Target, a bacterial VapC family toxin from a type II toxin-antitoxin system: MEKVLIDSDILIYIGNNDRSIIELVKKLEERNQLSISIITEMEMLVGCRNKQEFQKLDKFLRRFNVVALNEYISEIAKDLVKKYYLSHGLEIPDALIASTAIHWKIPLLTKNKKDFKFIQNLELIEF

Starting binder, a nanobody: DVQLVESGGGLVQPGGSLRLSCAASESSFGLYTWAWYRQGPGEQRELVAVINFIERTDYADSVKGRFTISRDNAKNMVYLLMSNLRPEDTAVYYCNRKDGDPWGQGTQVTVSS

The site is mostly helical, with hydrophobic target residues such as Ile14, Val25, Leu57 and Phe60 among charged ones such as Arg19, Glu23, Lys26, Lys56 and Arg63. All three of the nanobody's binding loops, CDR1 to CDR3, touch it. Numbering is sequential along each chain and follows no antibody scheme. None of these binders has been made or tested, and all structures and outcomes are computed.

## Trial 1

Problem: Does the binder lose affinity with Ser27Gln and Leu31Asp?

Solution: No, predicted affinity is about the same. In CDR1, Leu31 packs against target Val25, Lys26, Phe60 and Arg63, while Asp31 touches target Ile14 and Ile22 and forms a salt bridge with Arg63. Gains may offset losses, which include binder Glu26's bridge to target Lys26. The starting design is kept.

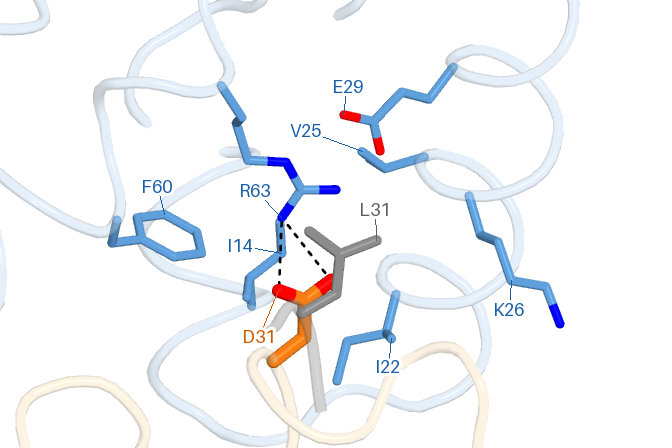
Leu31Asp, with the old side chain gray, the new one orange, and target residues including Ile14, Ile22 and Arg63 blue. Throughout, dashed lines are the polar contacts of just the one model drawn; a bond that most other predictions lack is treated as absent in the text.

## Trial 2

Problem: How does the Glu55Asp, Lys98Tyr variant bind compared with the starting design?

Solution: It is predicted to bind more weakly and is dropped. The shorter Asp55 in CDR2 keeps the salt bridge to target Lys56. In CDR3, Tyr98 contacts target Asn17, but binder positions 98 and 99 lose their backbone hydrogen bonds to target Arg19, which may explain the decline.

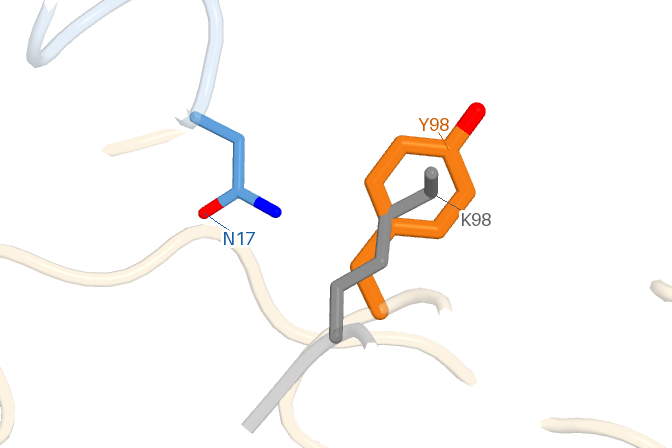
Lys98Tyr beside target Asn17.

## Trial 3

Problem: Are Leu31Arg and Thr33Val bad news for binding?

Solution: Yes, predicted binding is far worse, and neither is kept. No reliable pose emerges, so the new contacts are unknown. Arginine may be repelled where binder Leu31 meets target Lys26 and Arg63, while valine removes a CDR1 hydroxyl near target Asn17.

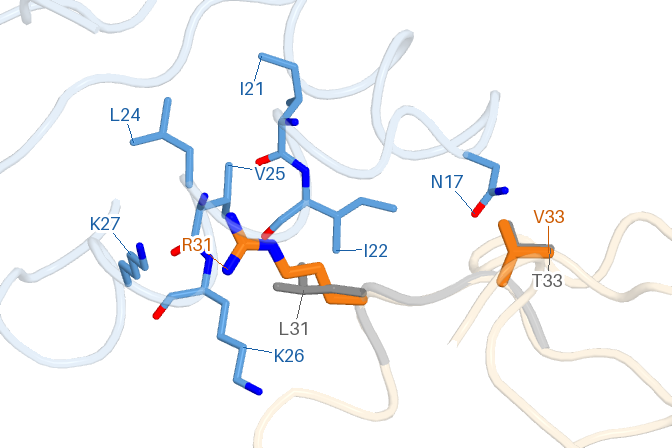
Leu31Arg and Thr33Val, overlaid on the earlier pose, near target Asn17, Val25 and Lys26.

## Trial 4

Problem: True or false: Ser27Trp with Phe53Ser strengthens binding?

Solution: False; modelled binding is much weaker, with no dependable pose, and the pair is discarded. Binder Ser27 only grazes target Lys26, but Phe53 in CDR2 rests against target Ile14, Gly15 and Phe60. A small, polar serine would probably leave that hydrophobic patch uncovered.

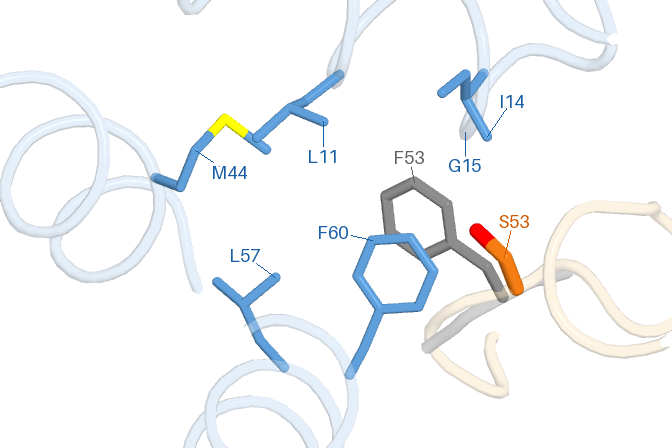
Phe53Ser, overlaid on the earlier pose, near target Ile14, Gly15 and Phe60.

## Trial 5

Problem: Do Ile54Asn and Gly100Gln leave the target more firmly bound?

Solution: No, far less firmly in the prediction, so the starting design stays. Ile54 in CDR2 lies against target Glu53, Lys56 and Leu57, and asparagine may suit that packing poorly. Losing Gly100 could also restrict CDR3's backbone, but the pose is too uncertain to tell.

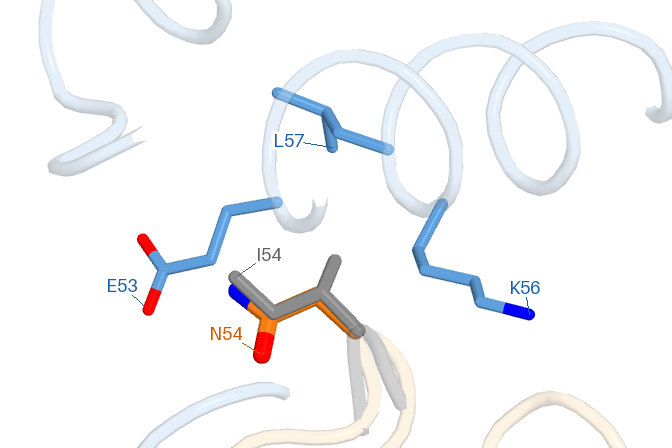
Ile54Asn, overlaid on the earlier pose, near target Glu53, Lys56 and Leu57.

## Trial 6

Problem: Does the Tyr32Leu, Phe53Leu variant lose affinity?

Solution: Yes, predicted affinity falls sharply, and the variant is set aside without a trustworthy pose. Tyr32 in CDR1 touches target Ile22 and hydrogen-bonds to Glu23, a bond that leucine's side chain cannot make. Binder Leu53 may also fill less space than the ring it replaces.

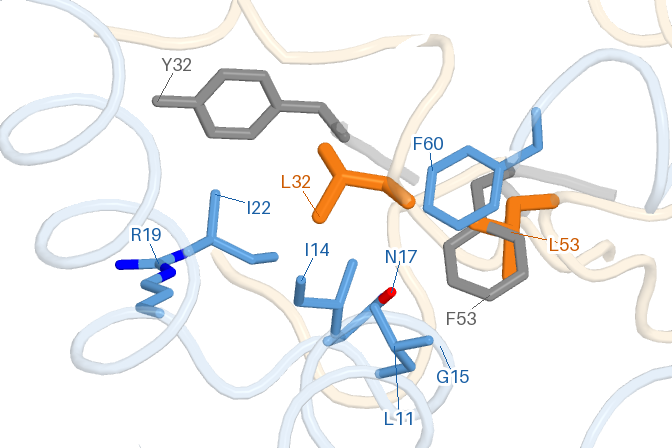
Tyr32Leu and Phe53Leu with target Ile14, Ile22 and Phe60.

## Trial 7

Problem: How does the Tyr32Gln, Phe53Met variant compare with the starting design?

Solution: It is predicted to bind more tightly and becomes the best design so far. Binder Gln32 trades tyrosine's contacts with target Ile22 and Glu23 for a hydrogen bond to Arg19. Binder Met53 keeps the packing against target Ile14, Gly15 and Phe60, perhaps because its flexible chain adapts better than branched leucine. CDR3 loses its backbone bonds to target Arg19 and bonds to Asn17 instead. Neither mutation can be credited alone.

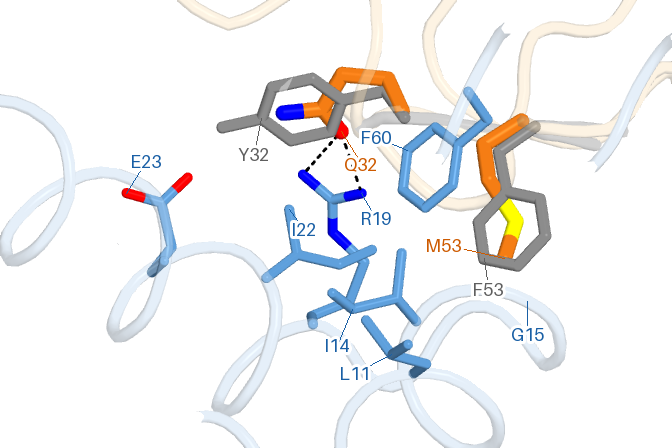
Tyr32Gln and Phe53Met with target Ile14, Arg19, Glu23 and Phe60.

## Trial 8

Problem: Do Ser28Ile and Thr33Ser spell bad news for binding?

Solution: Yes, computed binding is far poorer, and both are dropped. In CDR1, Ser28 sits against target Lys26 and Thr33 against target Asn17. Extra bulk at the first or a missing methyl at the second could unsettle the loop, but there is no reliable pose to check.

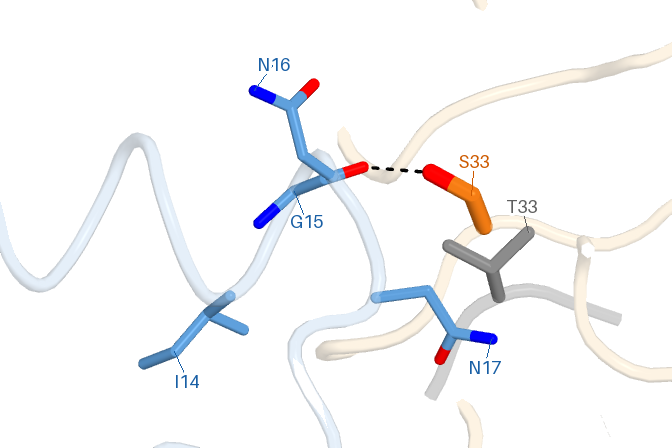
Thr33Ser near target Gly15, Asn16 and Asn17.

## Trial 9

Problem: True or false: Ser27Glu with Lys98Arg improves binding?

Solution: False; predicted binding weakens greatly, and the variant is not kept. Binder Ser27 hardly reaches target Lys26, and binder Lys98 bonds to target Asn17 through its backbone, as arginine also could. With no dependable new pose, the contacts do not explain the loss.

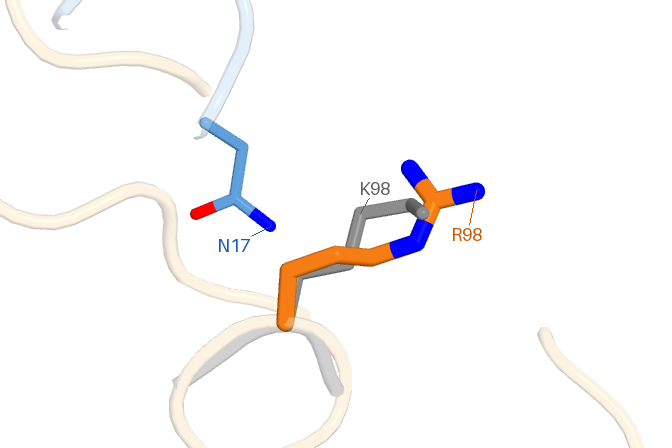
Lys98Arg, overlaid on the earlier pose, beside target Asn17.

## Trial 10

Problem: Is the target held more firmly with Asn52Phe and Met53Phe?

Solution: No, it is modelled as far less firmly held, with an uncertain pose, and the pair is discarded. Asn52 in CDR2 hydrogen-bonds to the backbone of target Gly15. Phenylalanine's side chain cannot do so, and it might crowd the ring restored at binder position 53.

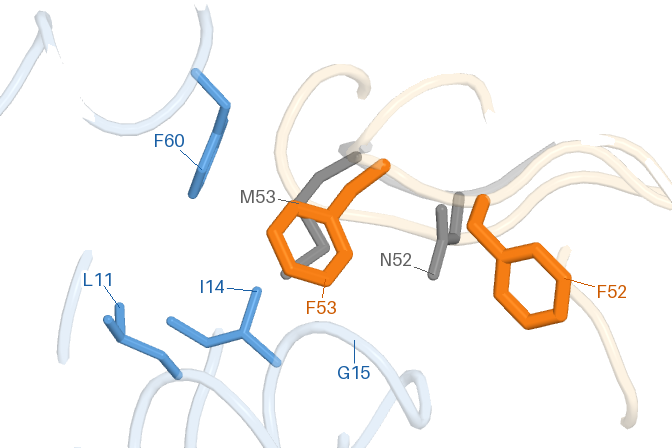
Asn52Phe and Met53Phe with target Leu11, Ile14, Gly15 and Phe60.

## Trial 11

Problem: Does the Gly30Tyr, Leu31Trp variant lose affinity?

Solution: Yes, the predicted loss is large, and the variant is dropped. In CDR1, Tyr30 packs against target Phe60 and Arg63, which glycine only brushes. Trp31 reaches beyond leucine's contacts to target Leu34 and Phe64 and hydrogen-bonds to Glu29. However, binder Gln32 loses its bond to target Arg19, and binder Arg56 its bond to target Gly47. Two large neighbouring rings may displace the rest of the interface.

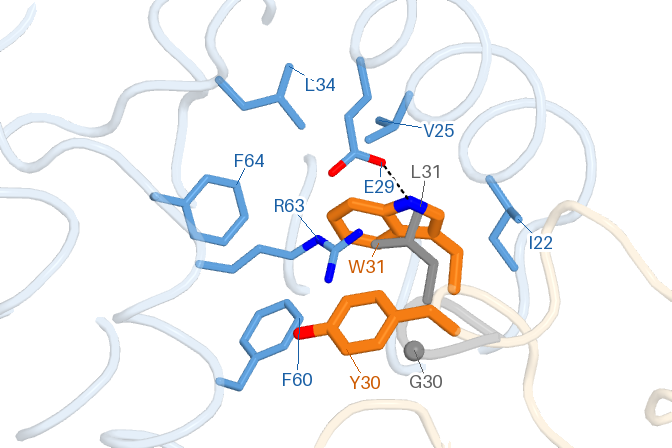
Gly30Tyr and Leu31Trp with target Glu29, Leu34, Phe60, Arg63 and Phe64.

## Trial 12

Problem: How does the Gly30Tyr, Lys98Arg variant compare with the best design so far?

Solution: It is predicted to bind more tightly, and both mutations are carried forward. Where glycine offers no side chain, binder Tyr30 lies against target Glu29, Phe60 and Arg63 and hydrogen-bonds to Glu29. Binder Leu31 exchanges target Arg63 for Ile14, and binder Arg98 adds packing to the backbone bond with target Asn17. Each mutation fares badly with another partner, which casts suspicion on Ser27Glu and Leu31Trp without isolating them.

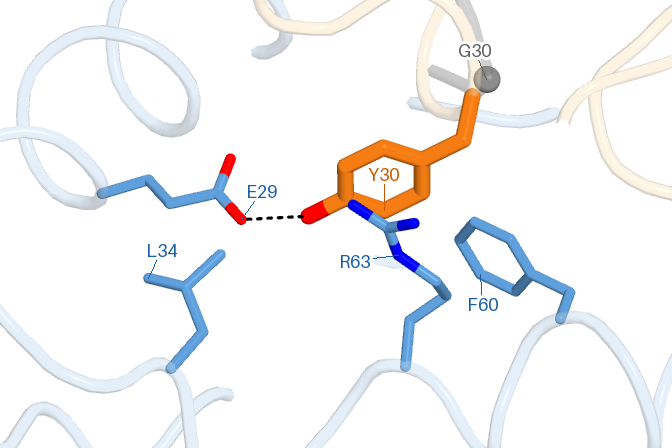
Gly30Tyr with target Glu29, Leu34, Phe60 and Arg63.

## Trial 13

Problem: Are Ser27Asp and Ile54Met bad news for the binder?

Solution: Yes, expected binding is much weaker, and neither is kept. Binder position 27 still only grazes target Lys26. Binder Ile54 contacts target Lys56, Leu57 and Phe60, whereas Met54 reaches target Met44 and Leu57, and neighbouring binder Glu55 loses its salt bridge to target Lys56. Isoleucine's branched shape may seat CDR2 better.

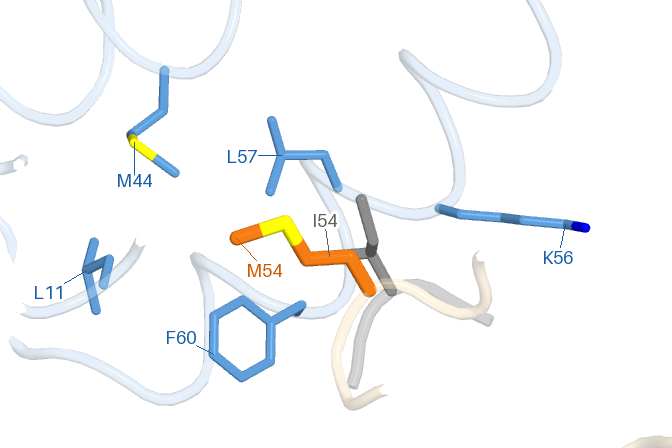
Ile54Met with target Met44, Lys56, Leu57 and Phe60.

## Trial 14

Problem: True or false: Tyr30Gly with Met53Phe strengthens binding?

Solution: False; computed binding drops steeply, so both reversions are discarded. Binder Gly30 gives up tyrosine's packing and its bond to target Glu29. Binder Phe53 touches the same residues as methionine, although binder Ile54 loses contact with target Phe60. The missing tyrosine is a plausible cause, but it is not tested alone.

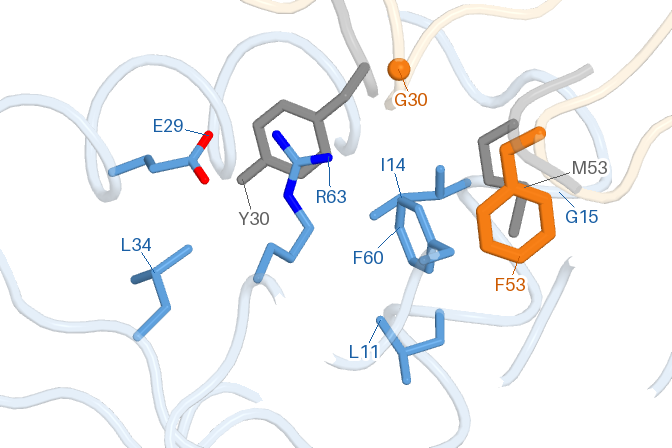
Tyr30Gly and Met53Phe with target Ile14, Glu29, Phe60 and Arg63.

## Trial 15

Problem: Do Ser27Arg and Ser28Leu give a firmer hold on the target?

Solution: No, the predicted hold is far weaker, and the pair is dropped. Both CDR1 serines lie near target Lys26, where arginine could bring repulsion and leucine crowding. Without a reliable pose, these remain guesses.

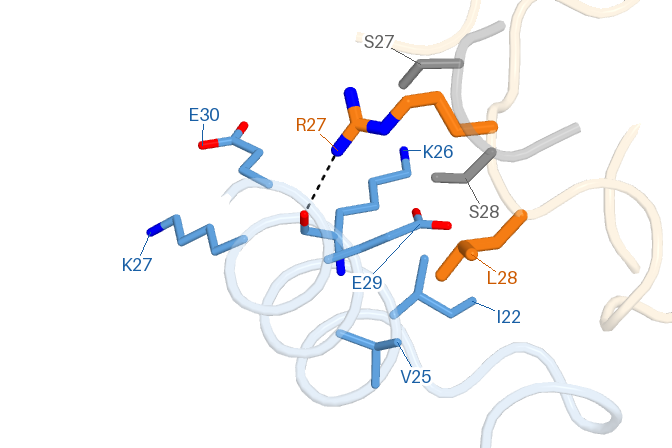
Ser27Arg and Ser28Leu, overlaid on the earlier pose, near target Val25, Lys26 and Glu29.

## Trial 16

Problem: Does the Gln32Tyr, Arg98Asn variant lose affinity?

Solution: Yes, modelled affinity falls, and the best design so far stands. Binder Tyr32 regains target Ile22 and Glu23 at the cost of glutamine's bond to Arg19, while binder Asn98 all but lets go of target Asn17. A new salt bridge from binder Asp99 to target Arg19 apparently does not compensate.

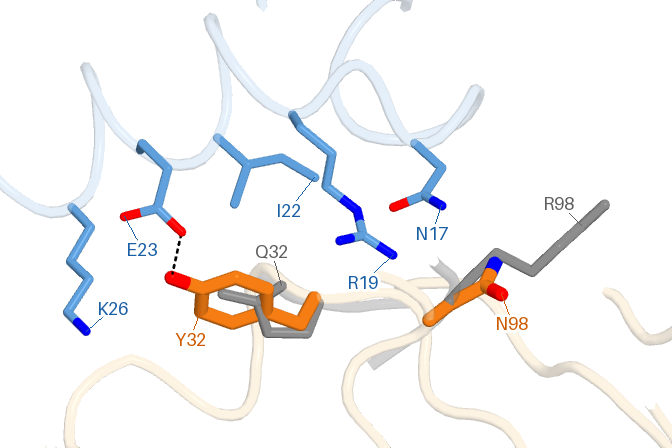
Gln32Tyr and Arg98Asn with target Asn17, Arg19, Ile22 and Glu23.

## Trial 17

Problem: How does the Tyr30Val, Thr33Gly variant bind compared with the best design so far?

Solution: It is predicted to bind much more weakly and is not kept. Binder Val30 retains target Phe60 but loses Glu29 and Arg63, and binder Gly33 scarcely meets target Asn17. Binder Gln32 also loses its bond to target Arg19, suggesting that smaller side chains loosen CDR1 as a whole.

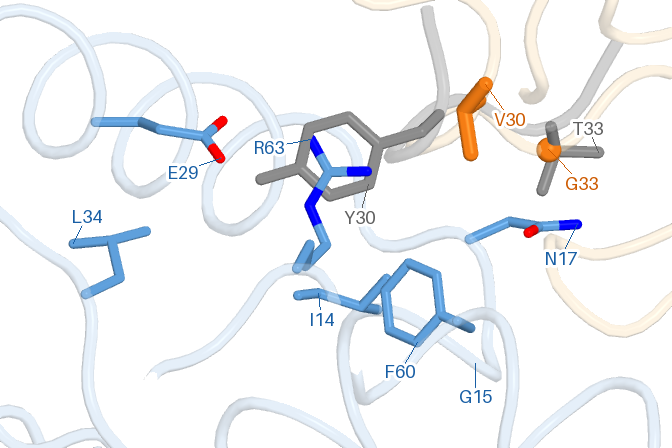
Tyr30Val and Thr33Gly with target Asn17, Glu29, Phe60 and Arg63.

## What the target wants

The best design overall comes from trial 12: DVQLVESGGGLVQPGGSLRLSCAASESSFYLQTWAWYRQGPGEQRELVAVINMIERTDYADSVKGRFTISRDNAKNMVYLLMSNLRPEDTAVYYCNRRDGDPWGQGTQVTVSS

It carries Gly30Tyr, Tyr32Gln, Phe53Met and Lys98Arg. Its interface is modelled with confidence, and it is predicted to bind far better than the starting design.

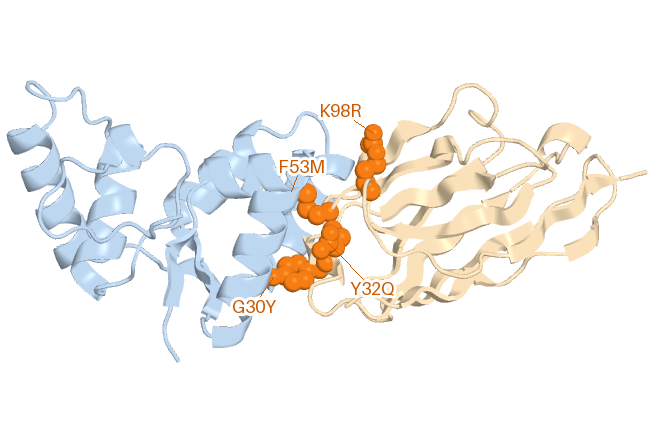
The final complex, with the target pale blue, the binder pale orange and the changed side chains as orange spheres.

The predictions favor hydrophobic cover over target Ile14, Val25, Leu57 and Phe60, supplied by the binder's medium-sized Leu31, flexible Met53 and branched Ile54. Binder Tyr30 extends that cover with a ring that can also hydrogen-bond to target Glu29. Since mutations come in pairs, each preference at a single position is an inference.

Around this core, the predictions favor polar partners: binder Gln32 for target Arg19, binder Thr33 and Arg98 for target Asn17, and binder Asn52 for the backbone of target Gly15. Salt bridges join binder Glu26, Glu55, Arg56 and Arg97 to target Lys26, Lys56, Glu53 and Glu23, respectively.

They disfavor variants with bulky residues at binder positions 28 or 52, charge at 27, arginine or tryptophan at 31, serine or leucine at 53, or the replacements tried for Thr33 and Ile54. Aspartate at 31 appears tolerated in the starting design. Extra contact alone is no guarantee, as added bulk seems to help only where the neighbouring residues can accommodate it.